# Nanobody design against a helix and strand of a UPF0033 domain

A site made of a helix lying beside a β-strand poses a mixed chemical problem: a binder has to cover nonpolar side chains without stranding the charges and backbone polar groups among them. The target here was a UPF0033 domain-containing protein from unclassified Euryarchaeota, and the binder was a nanobody. Nothing was measured at the bench; all structures and effects on binding were model predictions.

Target sequence: MSKVRRVDVLGFYCPVPVHEARRALNEMKEGEILEVISDDPETLHDIPALVARLNITLESVTENAGEFTFRLKNSEGKK

Starting nanobody: QVQLVESGGGSVQAGGSLRLSCAASGSKFPLFMMGWYRQAPGKQRELVAAIFAGDVTVYADFVKGRFTISRDNAKNTVYLQMNSLKPEDTAVYYCKALSLEEEDDDELNPYWGQGTQVTVSS

A model of the two together, with the target as the first chain:
Amino acid sequence: MSKVRRVDVLGFYCPVPVHEARRALNEMKEGEILEVISDDPETLHDIPALVARLNITLESVTENAGEFTFRLKNSEGKK
Amino acid sequence: QVQLVESGGGSVQAGGSLRLSCAASGSKFPLFMMGWYRQAPGKQRELVAAIFAGDVTVYADFVKGRFTISRDNAKNTVYLQMNSLKPEDTAVYYCKALSLEEEDDDELNPYWGQGTQVTVSS
Repeated sequence: MSKVRRVDVLGFYCPVPVHEARRALNEMKEGEILEVISDDPETLHDIPALVARLNITLESVTENAGEFTFRLKNSEGKK
Repeated sequence: QVQLVESGGGSVQAGGSLRLSCAASGSKFPLFMMGWYRQAPGKQRELVAAIFAGDVTVYADFVKGRFTISRDNAKNTVYLQMNSLKPEDTAVYYCKALSLEEEDDDELNPYWGQGTQVTVSS
């Protein structure tokens, strides 16, 4: 089972959620999963922007009661 | 510039269905996200559904399985199939897309359509 790390940034606004997500990814190994939990709707823009720039994969996004959960995987092969 | 044109809105009785379409044109860069937001009078605009690169989808919790987002990559078009419509779904529905502004930076630009009215009567 791949290791899953959680970054809870509820109550924080841009740019905190993206910065914390990037910091966590830098500490993680290939294939590990990062869950980012945010209630800032700007993360629907900012997290995809991070995915577009980095060698990571967006695996899922869920929304419940204004809370977004992004699952990000460090990709080993890109593409 | 990216232009988004919505279609498929209209009036329907509760329990009915509508299919919204949003065609994107003028993009030099891949669209990283396309999606639908809605705004009822006196309310803030809210997410309905979105589809991201890799066909990852998100739905607002109020959708509860009634809507399905999909896309046709050959036509640069996103669709929203709306079933079991309720009067509470009455709103202007806006298409949104995210695309790169320049080849070499990390800045995504948002683009919005003009909106299409959906009216659901009792």

Numbering runs sequentially along each chain and follows no antibody scheme. Each step was compared with the reference, the best design up to that point.

At the start, the binder's CDR2 residues F52, V56 and V58 covered target P48 and the strand from L58 to T62. Binder F32, L47, L98 and L108 lay along the helix, where binder D106 formed a salt bridge with target R53. Framework residue D61 met target E63 to A65.

## CDR3 and the CDR2 patch between helix and strand

Step 1, E101->D, increased predicted affinity and became the reference. Neither acid made steady contact with the target. Binder F32 gained contacts with target P48 and V51, so the shorter side chain may have acted indirectly, through loop shape.

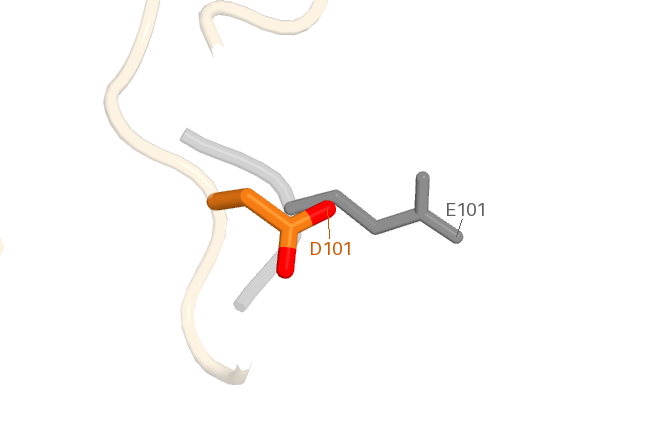
E101->D, with the old side chain gray and the new one orange; target residues, blue in close-ups, are too distant to appear here. These views use one predicted model apiece and draw its polar contacts as dashes; only those that persist from model to model count as bonds in the text.

Step 2, A53->W/L98->S/E107->R, gave a far poorer predicted binder and was dropped. In the reference, binder L98 rested against target H45, binder E107 grazed target R53, and binder A53 had no steady partner. The variant could not be placed reliably, leaving no contacts to explain the loss.

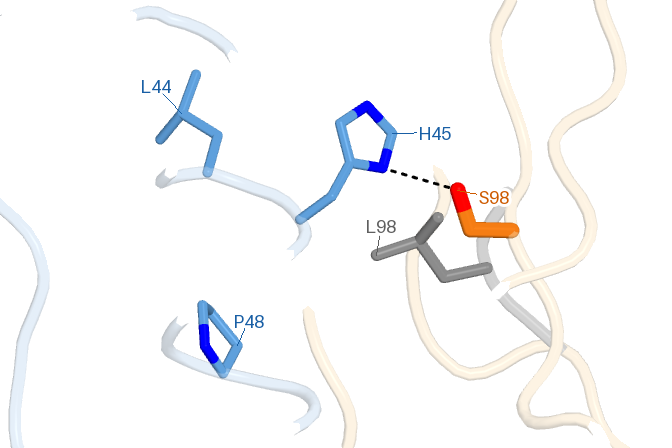
L98->S, shown with target L44, H45 and P48.

Step 3, F52->Y/A53->W/G54->N/L98->S, was predicted to bind better, and all four mutations were carried forward. Binder Y52 kept the ring contacts with target P48, L58 and V61 and added a hydrogen bond to the backbone of target L44. Where alanine and glycine had been idle, binder W53 covered target P48, V51, A52 and L58, and binder N54 hydrogen-bonded to the target L58 backbone.

Around target H45, binder S98 kept little of leucine's contact and L108 lost its backbone hydrogen bond, but binder M33 gained contact and K96 a hydrogen bond. Burying more nonpolar surface while pairing backbone groups plausibly drove the gain, though no single mutation could be credited.

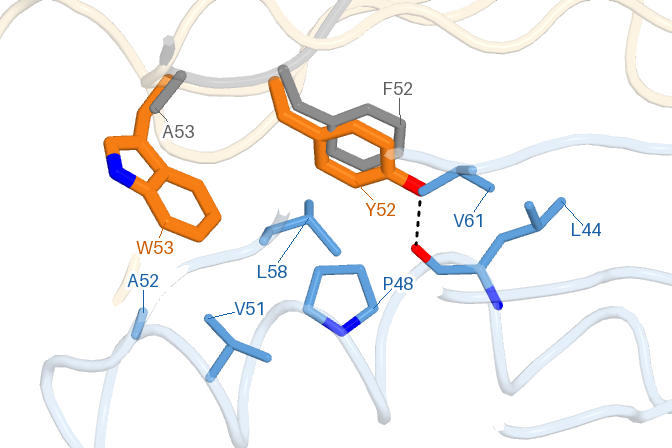
F52->Y and A53->W, with target L44, P48, V51, A52, L58 and V61.

With F32->M/W53->L/L108->I in step 4, predicted affinity was lower, and the reference stood. Binder M32 retained target P48 and A49 and added H45, but binder L53 lost the tryptophan's whole patch, and I108 only brushed target H45. Leucine may have been too small to span helix and strand.

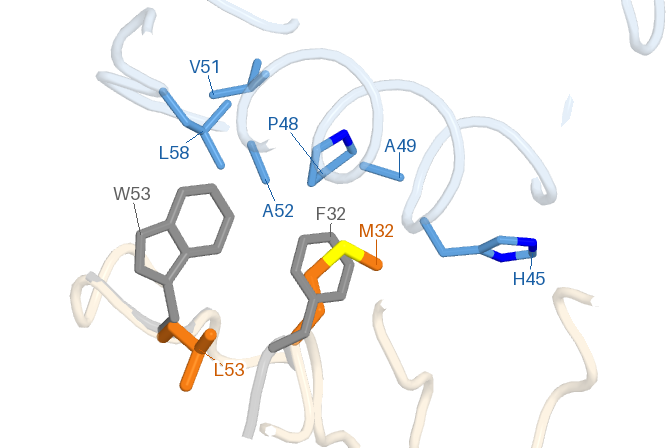
F32->M and W53->L, with target H45, P48, A49, V51, A52 and L58.

Step 5, Y52->R/V58->L/S98->P/L108->I, sharply decreased predicted affinity and was discarded. No dependable complex emerged. Arginine put a charge where binder Y52 had met nonpolar target P48, L58 and V61, a likely mismatch, although proline could also have distorted CDR3.

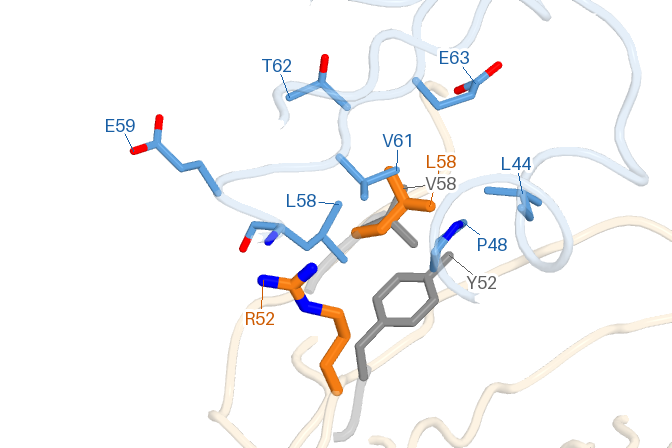
Y52->R and V58->L, overlaid on the earlier design's pose, with target L44, P48, L58, V61 and T62.

## The helix face around target H45 and A49

In step 6, L100->M left predicted affinity about the same and was not adopted. Binder L100 had only skimmed target A52, and methionine found no steady partner. A new hydrogen bond from binder S98 to target H45 brought no evident advantage.

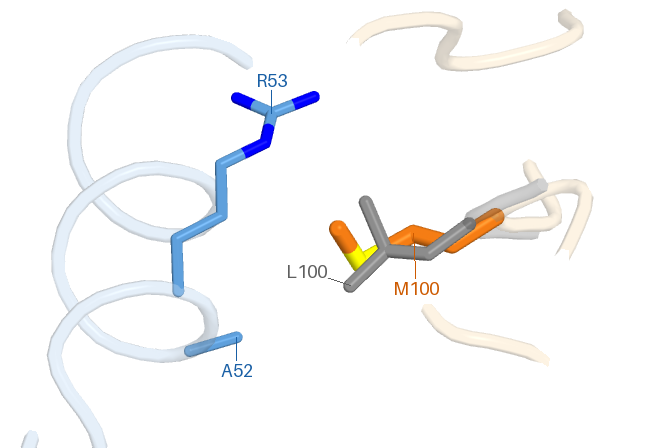
L100->M, with target A52 and R53.

Step 7, V56->I/K96->T/L100->D, was expected to hurt binding and was set aside. Binder I56 touched target L58 and S60 as valine had, and D100 made no lasting contact. Binder T96 lost the lysine's hydrogen bond to target H45, which also exchanged binder M33 and L108 for F32 and E107 as neighbours. Threonine was probably too short to reach the histidine.

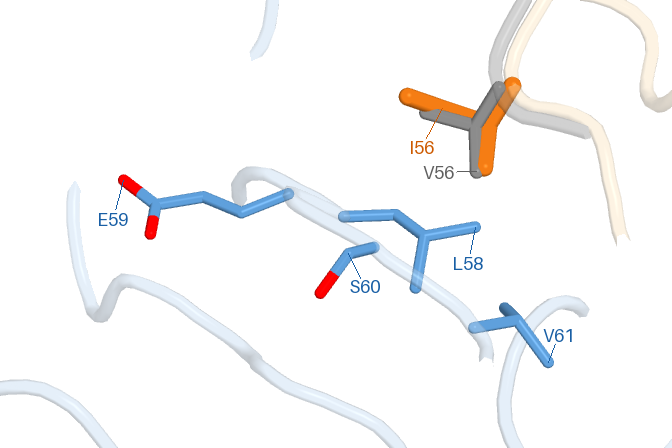
V56->I, with target L58, E59, S60 and V61.

Y52->G/K96->N/S98->N/D106->V, in step 8, was predicted to bind far worse and was rejected. Its placement was uncertain. The mutations removed binder Y52's ring, the lysine bonded to target H45 and the aspartate paired with target R53, and any of these losses could have mattered.

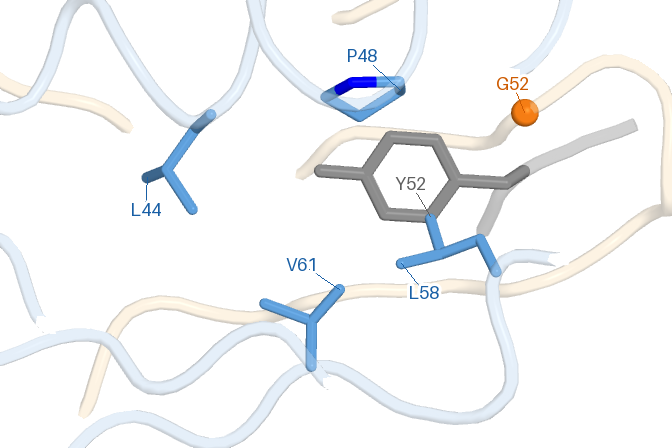
Y52->G, with target L44, P48, L58 and V61.

After step 9, F29->S/S99->E/P110->D, predicted affinity was higher, and this design became the reference. None of these positions held a steady target contact before or after. Elsewhere, binder L100 settled against target A49, and binder E107 gained a backbone hydrogen bond to target R53. A shift in CDR3 conformation was a possible cause.

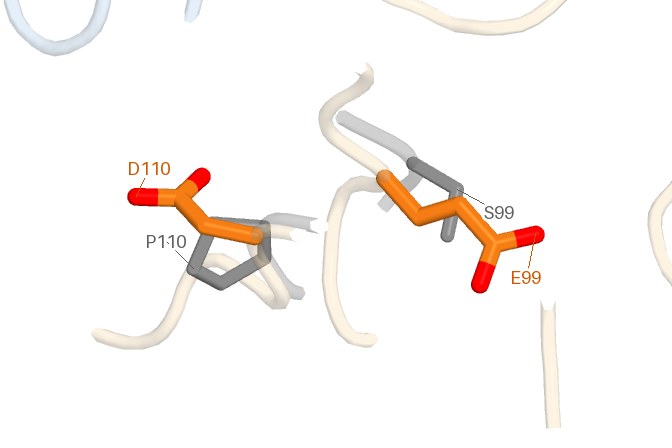
P110->D and S99->E, with no target residue near enough to draw.

Step 10, E107->R, made no appreciable difference to predicted affinity, so glutamate stayed. The bond to target R53 used the binder's backbone, which may be why it survived the charge reversal. Added contacts, from binder Y52 to target L44 and binder L108 to target A49, did not tip the balance.

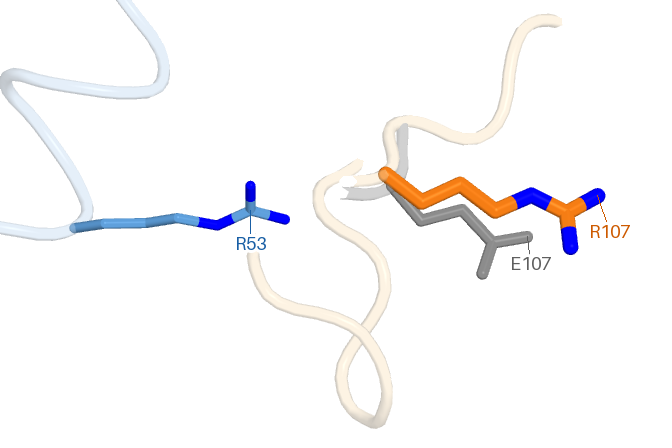
E107->R, with target R53.

Step 11, M33->I/Y52->R/S98->A/L100->G, produced a much poorer predicted binder and was not kept. Binder M33 and L100 had leaned on target H45 and A49, respectively, but the variant gave no trustworthy structure for comparison. As in step 5, arginine in place of the aromatic ring was one suspect among several.

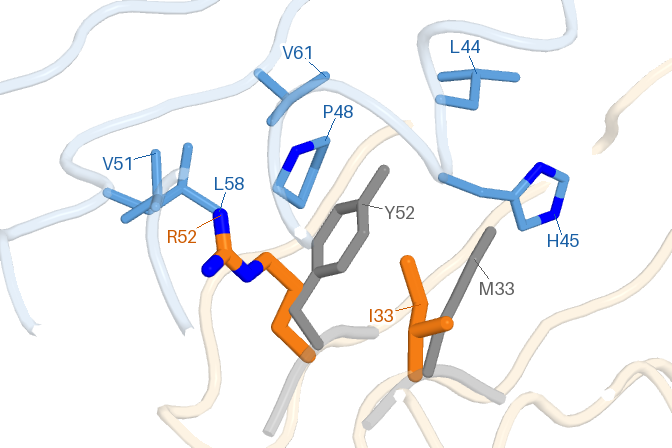
Y52->R and M33->I, overlaid on the earlier design's pose, with target L44, H45, P48, V51, L58 and V61.

Predicted affinity held roughly level with M34->T in step 12, and the reference was retained. Neither side chain engaged the target, although binder M33 picked up target L44 and binder L108 reached target A49.

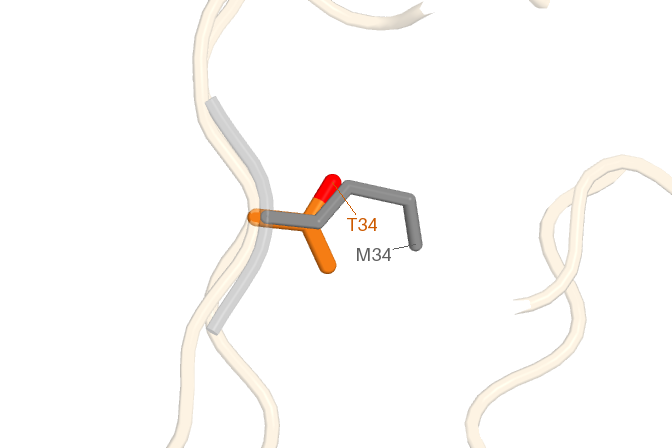
M34->T, with no target residue within drawing range.

Step 13, K96->L, decreased predicted affinity, so lysine remained. Binder K96 had both lain against target H45 and hydrogen-bonded to it, whereas leucine hardly reached it. This lone mutation, consistent with steps 7 and 8, suggested that the position needed length and a polar tip.

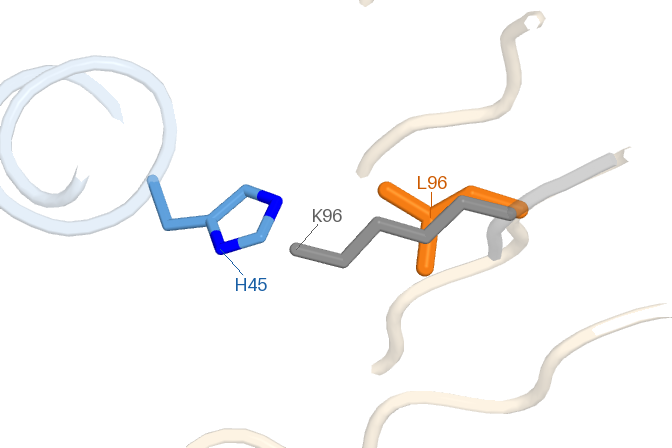
K96->L, with target H45.

## Target R53 and the binder loops along the helix

Step 14, M34->T/D104->Y/E107->R, was predicted to bind about as well as the reference and did not replace it. Binder position 34 still lacked a partner, position 104 still grazed target R53, and position 107 kept its backbone bond to that arginine.

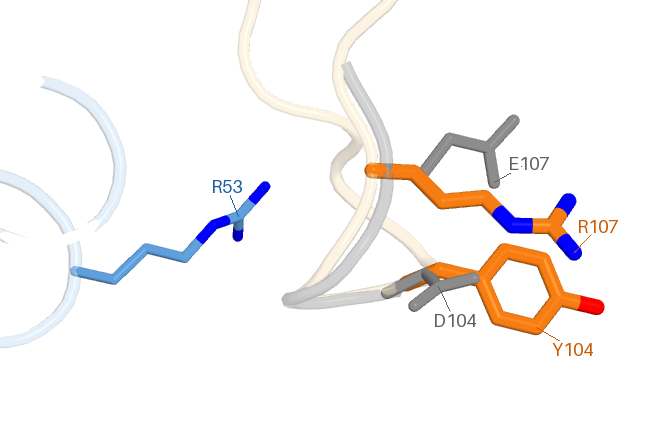
E107->R and D104->Y, with target R53.

In step 15, L100->D/D105->W/D106->W lowered predicted affinity and was dropped. Binder W105 spread over target A49, L50 and R53, but the backbone bonds from binder positions 105 and 107 to target R53 disappeared. Binder D100 lost target A49, binder W53 lost target L58, and binder W106 found no partner. The extra bulk apparently did not repay the contacts given up.

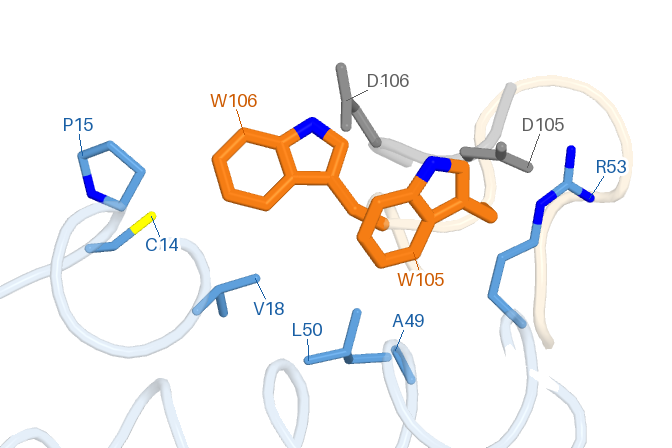
D105->W and D106->W, with target C14, P15, V18, A49, L50 and R53.

Step 16, F32->Y/N54->I/Y59->N/D101->E, was expected to hurt binding greatly and was discarded. Binder Y32 added a hydrogen bond to the target H45 backbone, while binder I54 touched target L58 without asparagine's hydrogen bond. Binder position 59 stayed marginal at target E63, and target R53 lost both its faint contact with binder position 101 and its bond to E107. The lost bonds and the reversal of step 1 may have contributed, but the contacts did not fully explain so large a fall.

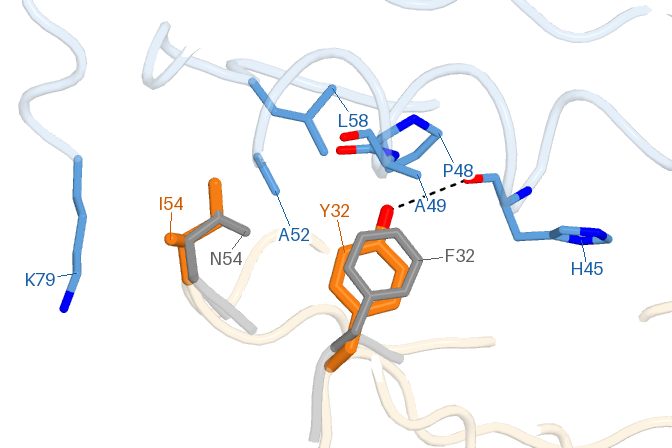
F32->Y and N54->I, with target H45, P48, A49, A52, L58 and K79.

D104->Y alone, in step 17, left predicted affinity essentially unchanged and was not adopted. A glancing contact with target R53 became a backbone hydrogen bond, without evident benefit.

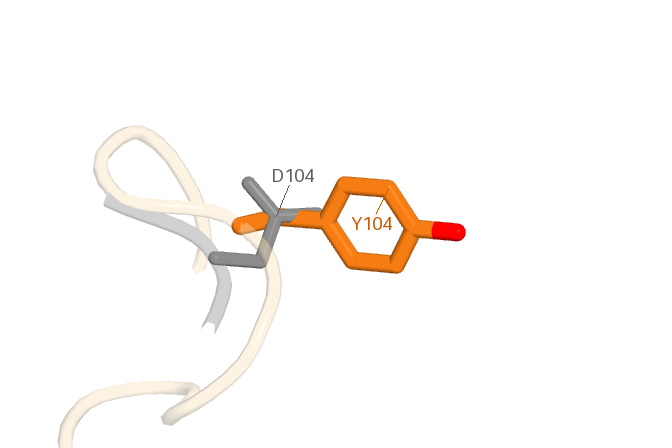
D104->Y, with no target residue drawn.

## The whole interface

The best design was that of step 9, a far better predicted binder than the start. It carried F29->S/F52->Y/A53->W/G54->N/L98->S/S99->E/E101->D/P110->D.

Final nanobody: QVQLVESGGGSVQAGGSLRLSCAASGSKSPLFMMGWYRQAPGKQRELVAAIYWNDVTVYADFVKGRFTISRDNAKNTVYLQMNSLKPEDTAVYYCKASELDEEDDDELNDYWGQGTQVTVSS

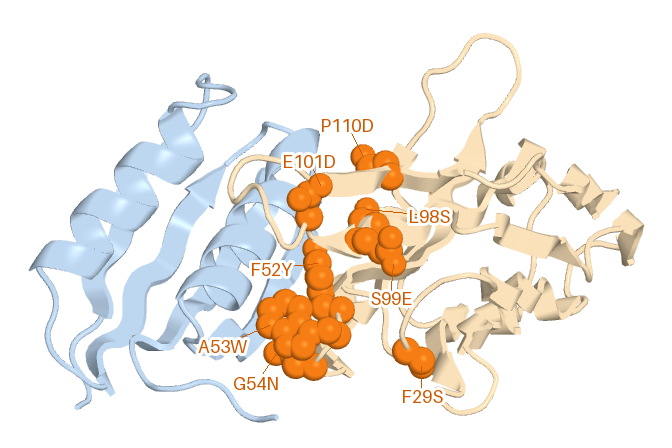
The final complex, with the target pale blue, the binder pale orange and side chains that differ from the start as orange spheres.

The predictions favored aromatic residues at binder positions 52 and 53 over target P48 and L58, with binder Y52 and N54 hydrogen-bonding to the target backbone. Binder valines 56 and 58 covered the strand, while nonpolar F32, M33, L47, L100 and L108 lined the helix. Target H45 was best served by the long, polar binder K96, and target R53 by backbone bonds from binder positions 105 and 107. Aspartate was preferred to glutamate at binder position 101 despite little direct contact.

The predictions disfavored leucine at binder position 96. On the less certain evidence of combined mutations, they also argued against arginine or glycine at 52, leucine at 53, isoleucine at 54, aspartate or glycine at 100, and paired tryptophans at 105 and 106.